Student: The target is an Asp23/Gls24 family envelope stress response protein from Candidatus Caldatribacterium: MNTEKSPGFIRLSTTTIAEVAARAAVHIEGVRDDFERLLKAVELFRGEDALPHGEKVPLEAQDLVVRLRITVSASAPSFFLVAQRVQRSVFDALYSRLGIVPSRVHVEVQNVDWSDLDGRG

The starting design is a 63-residue minibinder: MSDFSALRILSVRLEKGDEVLEREMEVTPDTRPDAEEYLREVVELSRDPGVSFTFILSWFARR

In silico complex, binder last:
């Protein structure tokens, strides 16, 4: 026991990291996902290695990558701006609330919600 | 502040049948209008039920 150096650092659950990211994304105008769906859509990595939810990572962990999949409204004036605002909001929230600085932030869109635009309702 | 927007890449994949088109572009203040227009066109093309797409907006920390 005494051979280990002092581990005086804070560890965070990857679940907590994902929750903060999803919370930061859910209120962005144009995002059509609810919180539970966004939470499941957060993927975390250290470098190329996936980090399942429930793991503990040091606050100063290097090469933290956040990838979040979202659905955007077809009525959004700019799909690019929706994704950019999500990206910025996620980065800012991780930094301000958790003190985490990710090395990469990816916002992925593969679904558009056309129901708002179509008017067939 | 400026570090968050220092490197941003838009990656787009468009699929129709067996055909796949992939494109990446760096997003800067000068290229942003082109990136926005391209993305709008891609999403409009995806209204065709035979077309699917994915786009990823990526931010990279310096170094």
């Amino acid at each position: 026991m005494n051979t280990e150096k002092s581990p005086g650092f804070i560890r965070l659950s990857t679940t907590t990291i994902a929750e903060v990211a999803a919370r930061a994304a859910v209120h962005i105008e144009g995002v059509r996902d609810d919180f539970e769906r966004l939470l499941k859509a957060v993927e975390l990595f250290r470098g190329e290695d996936a980090l399942p939810h429930g793991e503990k990572v040091p606050l100063e962990a290097q090469d933290l990558v956040v990838r979040l999949r979202i659905t955007v409204s077809a009525s959004a004036p700019s799909f690019f701006l929706v994704a950019q605002r999500v990206q910025r909001s996620v980065f800012d929230a991780l930094y301000s609330r958790l003190g985490i600085v990710p090395s990469r932030v990816h916002v992925e869109v593969q679904n558009v919600d056309w129901s708002d635009l179509d008017g067939r309702g | 502040m400026s570090d968050f927007s220092a490197l941003r890449i838009l990656s787009v994949r468009l699929e129709k049948g067996d055909e796949v088109l992939e494109r990446e572009m760096e997003v800067t203040p000068d290229t942003r209008p082109d990136a926005e227009e391209y993305l709008r066109e891609v999403v409009e093309l995806s209204r065709d039920p035979g077309v699917s797409f994915t786009f990823i907006l990526s931010w990279f920390a310096r170094r």

Where do they meet?

Tutor: All structures and binding outcomes here are computed predictions, not measurements. The binder's third strand pairs with a target strand: binder Phe55, Leu57 and Trp59 make backbone hydrogen bonds to target Val109, Val107 and Val105. Their side chains lie against the target helix carrying Phe79, Phe80, Ala83, Gln87 and Phe91. The binder's first helix covers target Phe79, Phe80 and Trp114. Each trial mutates the baseline, meaning the best binder so far.

Student: How would phenylalanine 4 to lysine, with alanine 61 to leucine, change the interaction?

Tutor: It is predicted to weaken it. Both are loop positions. Binder Leu61 reaches target Phe91, but Lys4 gives up the ring's contacts with target Gln87, Arg88 and Phe91. A positive charge may be poorly suited to that arginine's neighborhood.

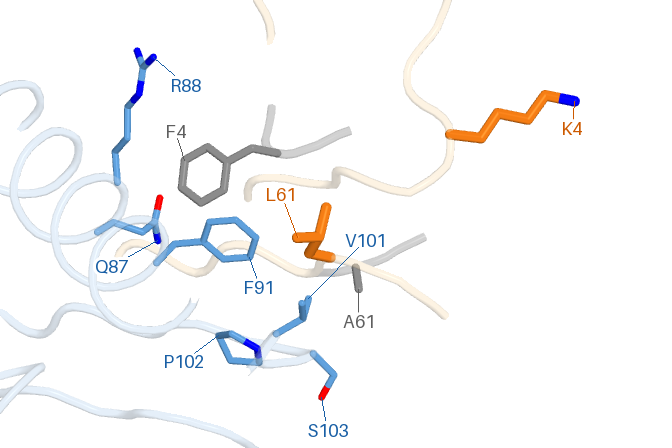
Phenylalanine 4 to lysine and alanine 61 to leucine near target Arg88 and Phe91, with old side chains gray, new ones orange and target residues blue. Dashes in these pictures mark polar contacts in a single prediction; only those that persist from model to model count as bonds in the text.

Student: Evaluate valine 43 to isoleucine with leucine 57 to asparagine: better binder, worse, or equivalent?

Tutor: A far worse binder, as modelled. In the binder's helix, Ile43 keeps valine's partners. Asn57 adds a hydrogen bond to target Gln87 but stops packing against it and Gln84, suggesting that a polar group cannot replace leucine's nonpolar bulk.

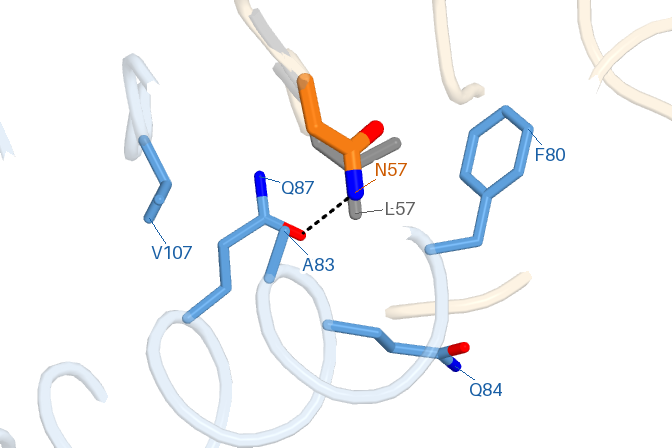
Leucine 57 to asparagine beside target Phe80, Gln84 and Gln87.

Student: Which direction does binding move with threonine 54 to valine and alanine 61 to isoleucine?

Tutor: Upward, in the prediction, so both join the baseline. On the strand, Val54 still meets target Glu108 and Gln110. Ile61 gains target Phe91 and Pro102 while keeping its backbone bond to Ser103. That hydrophobic contact may help, though the mutations are not separated and binder Phe4 and Trp59 also shift their contacts.

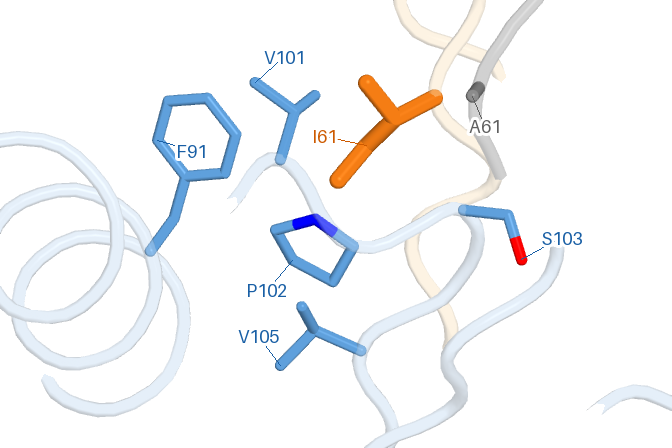
Alanine 61 to isoleucine beside target Phe91, Pro102 and Ser103.

Student: Should I expect arginine 40 to tyrosine, with isoleucine 61 to phenylalanine, to leave binding intact or change it?

Tutor: Expect a change for the worse. In the helix, Arg40 only grazes target Pro77, and Tyr40 finds no lasting partner. Phe61 keeps target Phe91 but trades packing against Pro102 for Ser103, perhaps fitting less snugly than isoleucine.

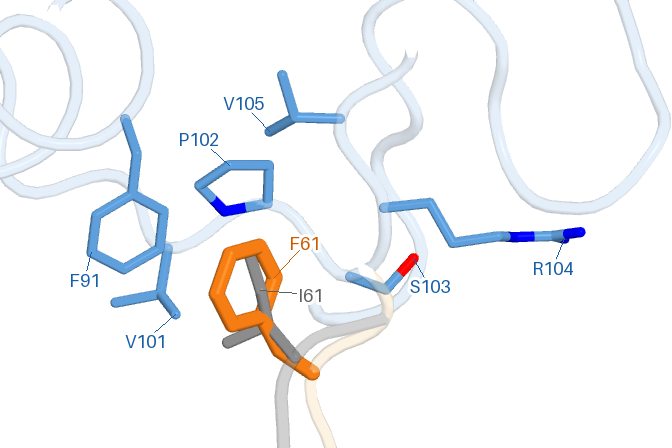
Isoleucine 61 to phenylalanine near target Phe91, Pro102 and Ser103.

Student: Does the variant with valine 27 to isoleucine and arginine 32 to glutamine bind more tightly than the baseline?

Tutor: Yes, it is predicted to, and both carry forward. Loop residue Ile27 and helix residue Gln32 still touch target Phe80, while arginine's contact with target Leu81 disappears. More nonpolar bulk and less charge may suit the ring, but the contacts don't settle why.

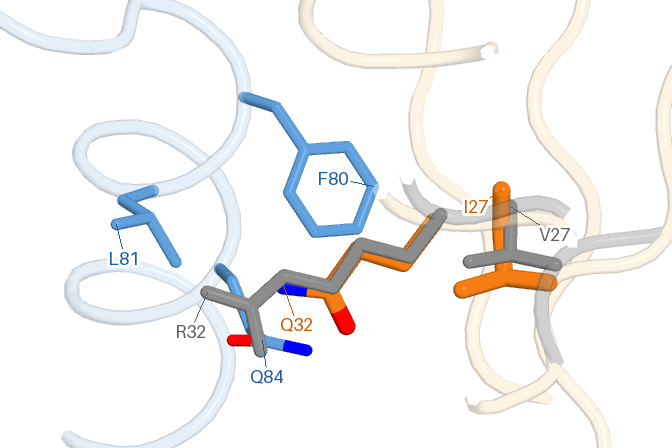
Valine 27 to isoleucine and arginine 32 to glutamine around target Phe80 and Leu81.

Student: What do arginine 8 to leucine and tryptophan 59 to leucine do to affinity?

Tutor: They leave predicted affinity about the same, so the baseline stays. On the first strand, Leu8 loses a hydrogen bond to target Gln87 but removes a positive charge near target Arg88. Leu59 keeps its backbone pairing and releases target Arg88 and Phe91, while binder Met1 picks up Phe91. These changes may offset one another.

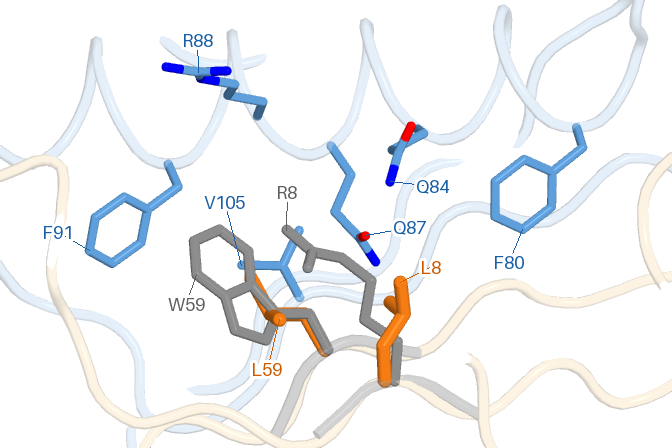
Arginine 8 to leucine and tryptophan 59 to leucine near target Gln87, Arg88 and Phe91.

Student: How would arginine 8 to threonine and arginine 62 to threonine change the interaction?

Tutor: They likely wouldn't, by the prediction, and neither is kept. Both threonines lack lasting target contacts. Arg8's bond to target Gln87 goes, as does loop residue Arg62's hold on target Val101 and Ser103, so these interactions seem dispensable.

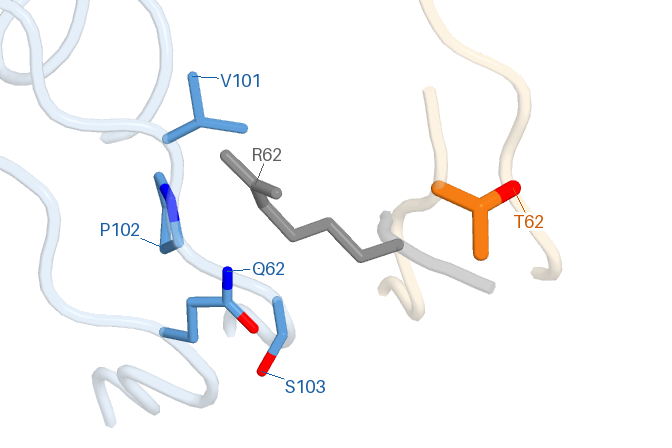
Arginine 62 to threonine near target Val101 and Ser103.

Student: Is glutamate 36 to glycine with phenylalanine 55 to tyrosine better, worse, or equivalent?

Tutor: Far worse in the prediction, with no reliable bound arrangement. In the baseline, Glu36 hydrogen-bonds to target Ser78, and Phe55 nestles among target Phe79, Ala83 and Val109. Glycine may loosen the binder's helix, and tyrosine's hydroxyl may be unwelcome in that nonpolar patch.

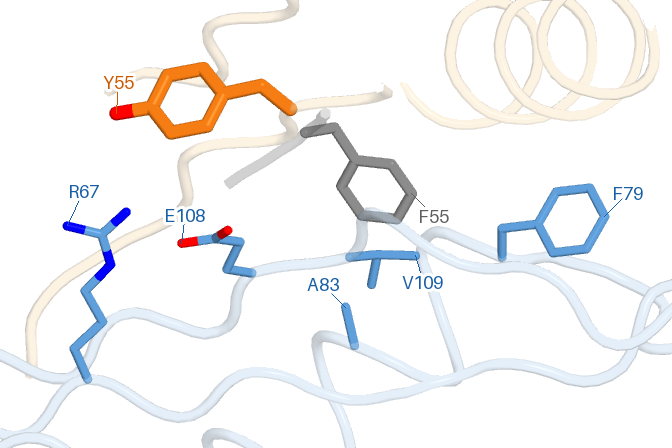
Phenylalanine 55 to tyrosine, overlaid on the baseline's pose, near target Phe79, Ala83 and Val109.

Student: Which way does binding move with glutamate 36 to tyrosine and leucine 57 to tyrosine?

Tutor: Sharply downward, as computed. Tyr36 hydrogen-bonds to target Pro77's backbone instead of Ser78 and leaves Phe80, while binder Ile61 loses target Pro102. Tyr57 retains leucine's partners, so crowding by its ring is only a guess.

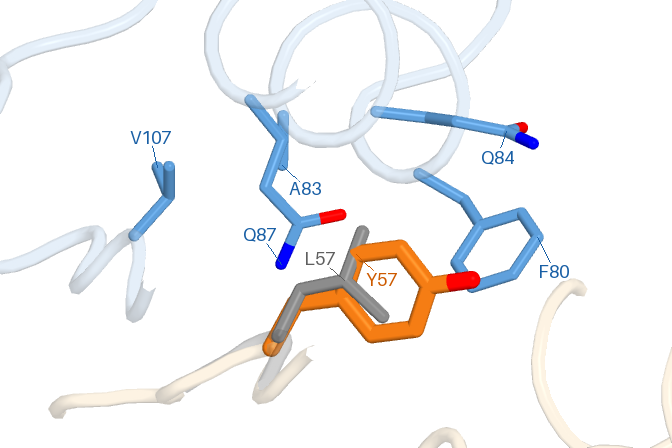
Leucine 57 to tyrosine beside target Phe80, Ala83 and Gln87.

Student: Would glutamate 26 to leucine with phenylalanine 55 to leucine leave binding intact?

Tutor: Predicted binding changes greatly for the worse, and the binder's placement becomes uncertain. Glu26, on the second strand, has no stable target contact to lose. Leu55 may underfill the space by target Phe79 and Val109, though an effect of Leu26 on the binder's fold remains possible.

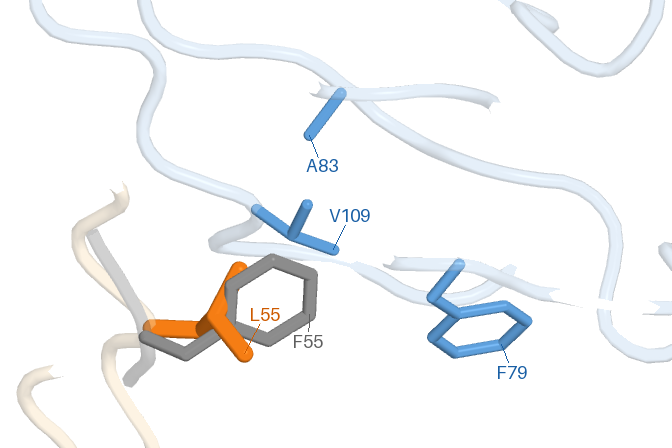
Phenylalanine 55 to leucine beside target Phe79, Ala83 and Val109.

Student: With glutamine 32 to valine and phenylalanine 55 to tryptophan, is binding tighter than the baseline's?

Tutor: No, modelled binding is essentially unchanged, and the baseline stands. Val32 still meets target Phe80. Trp55 preserves phenylalanine's contacts, and binder Leu39 and Arg40 now touch target Phe79. The patch apparently has room for a larger aromatic ring.

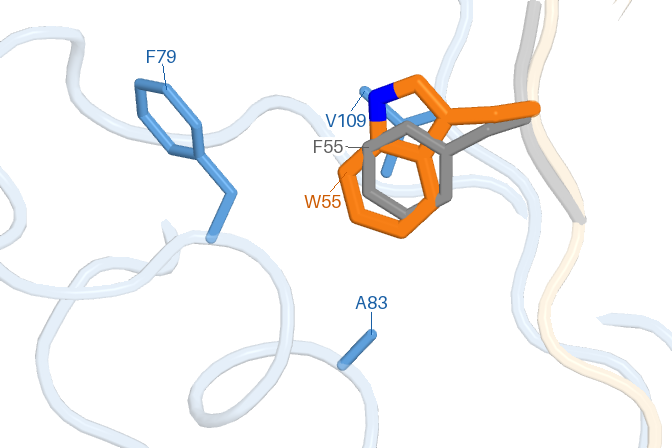
Phenylalanine 55 to tryptophan beside target Phe79, Ala83 and Val109.

Student: What do glutamate 36 to valine and phenylalanine 55 to leucine do to affinity?

Tutor: They greatly reduce predicted affinity, leaving no trustworthy complex to inspect. Valine's side chain cannot reproduce Glu36's hydrogen bond to target Ser78, and leucine lacks a ring to set against target Phe79. Either loss could matter.

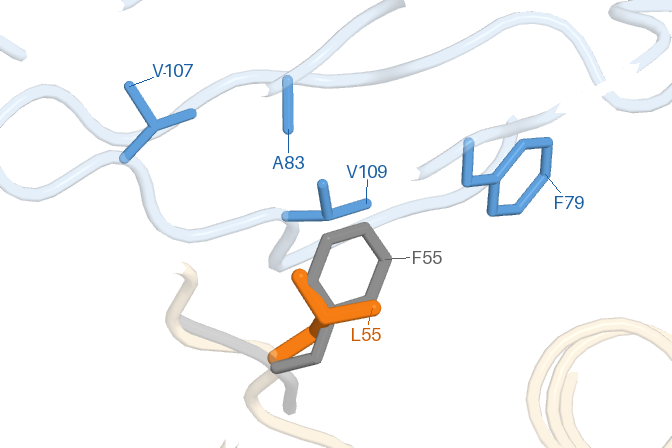
Phenylalanine 55 to leucine near target Phe79, Val107 and Val109.

Student: How would glutamine 32 to arginine with serine 58 to aspartate change the interaction?

Tutor: It is predicted to weaken it greatly. Arg32 still touches target Phe80, while Asp58 keeps serine's hydrogen bond to target His106 and adds a salt bridge to target Arg104. These contacts don't explain the drop. Possibly aspartate suits the strand poorly, or pays too much to shed water.

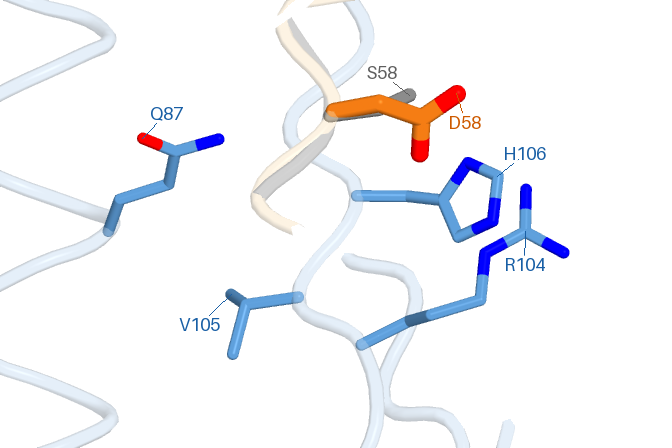
Serine 58 to aspartate beside target Arg104 and His106.

Student: Evaluate arginine 47 to glycine with phenylalanine 55 to leucine: better, worse, or equivalent?

Tutor: Far worse, as computed, with no dependable placement. Glycine removes the helix side chain that rests on target Trp114 and forms a salt bridge with target Asp118. Still, Leu55 fares badly with each different companion mutation, which points toward the missing ring.

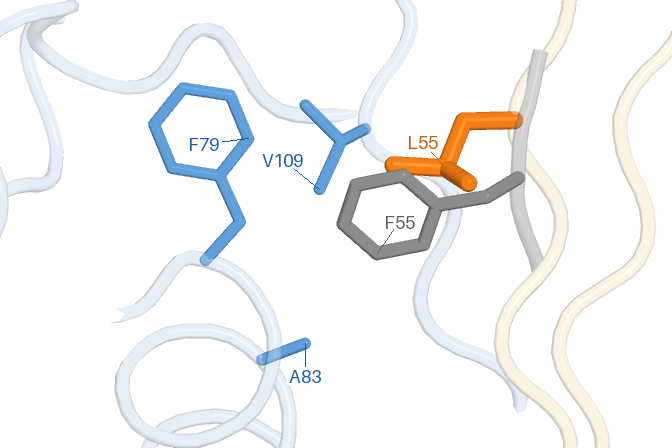
Phenylalanine 55 to leucine among target Phe79, Ala83 and Val109.

Student: Which direction does binding move with arginine 40 to phenylalanine and leucine 57 to isoleucine?

Tutor: Steeply downward, in the prediction. Phe40 forfeits the hydrogen bond this baseline's Arg40 makes to target Pro77's backbone. Ile57 loses target Gln84 and Gln87, and binder Glu36 loses its bond to target Ser78. Isoleucine branches nearer the backbone than leucine, so shape may matter alongside hydrophobicity.

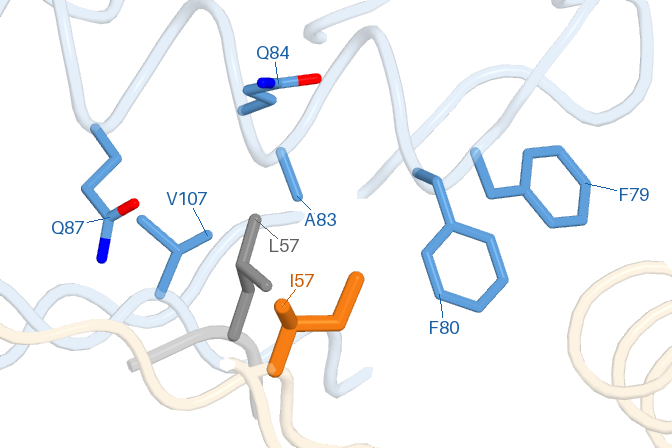
Leucine 57 to isoleucine beside target Phe80, Gln84 and Gln87.

Student: Should I expect valine 43 to isoleucine with leucine 57 to arginine to preserve binding or change it?

Tutor: Expect a large change for the worse, with no convincing complex. Arginine would put a long, charged side chain where leucine lies against target Phe80 and Ala83. That is a plausible cause, although Ile43 is never tested alone.

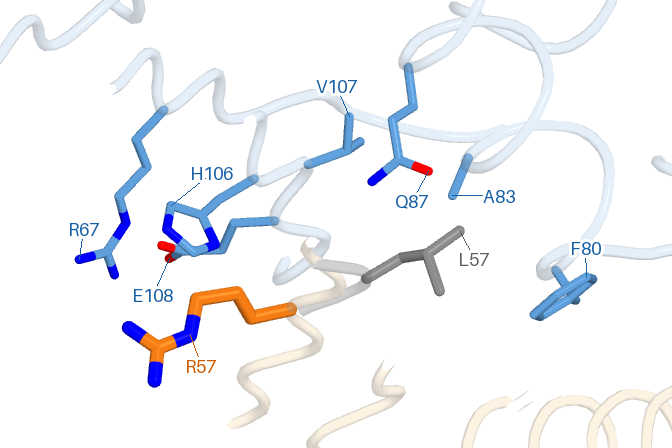
Leucine 57 to arginine, overlaid on the baseline's pose, near target Phe80, Ala83 and Gln87.

Student: What do arginine 8 to leucine and glutamate 36 to isoleucine do to affinity?

Tutor: They reduce predicted affinity. Leu8 only brushes target Gln84 and Gln87. Ile36 keeps target Phe80 but loses the bond to Ser78, and contacts with target Val112 and Pro102 slip elsewhere. Since Leu8 is tolerated in an earlier trial, losing glutamate seems the likelier cause.

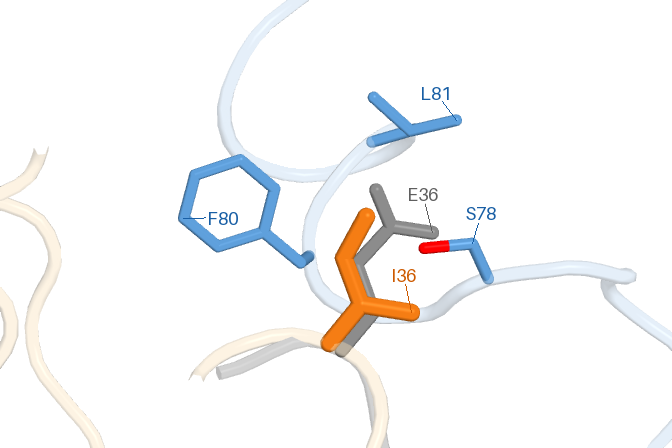
Glutamate 36 to isoleucine beside target Ser78, Phe80 and Leu81.

Student: Which design is best overall?

Tutor: The one combining valine 27 to isoleucine, arginine 32 to glutamine, threonine 54 to valine and alanine 61 to isoleucine, predicted to bind far better than the start: MSDFSALRILSVRLEKGDEVLEREMEITPDTQPDAEEYLREVVELSRDPGVSFVFILSWFIRR

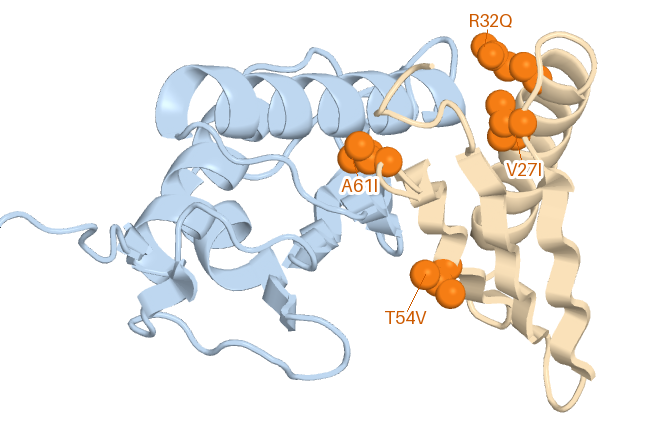
The final complex, with the target pale blue, the binder pale orange and side chains differing from the start as orange spheres.

Student: What does this target want from a binder?

Tutor: The predictions favor a strand paired along target Val105 to Val109, with nonpolar side chains facing the target's helix. On the binder, that means phenylalanine or tryptophan at 55 and leucine at 57, followed by isoleucine at loop position 61. Around target Phe80, they favor binder Ile27 with Gln32, plus Glu36 bonding to target Ser78. Binder positions 8, 59 and 62 appear more forgiving.

They disfavor leucine or tyrosine at 55; asparagine, arginine, tyrosine or isoleucine at 57; replacing Glu36; and probably lysine at 4 or aspartate at 58, despite the latter's salt bridge. Because the mutations come in pairs, each single-position preference remains an inference.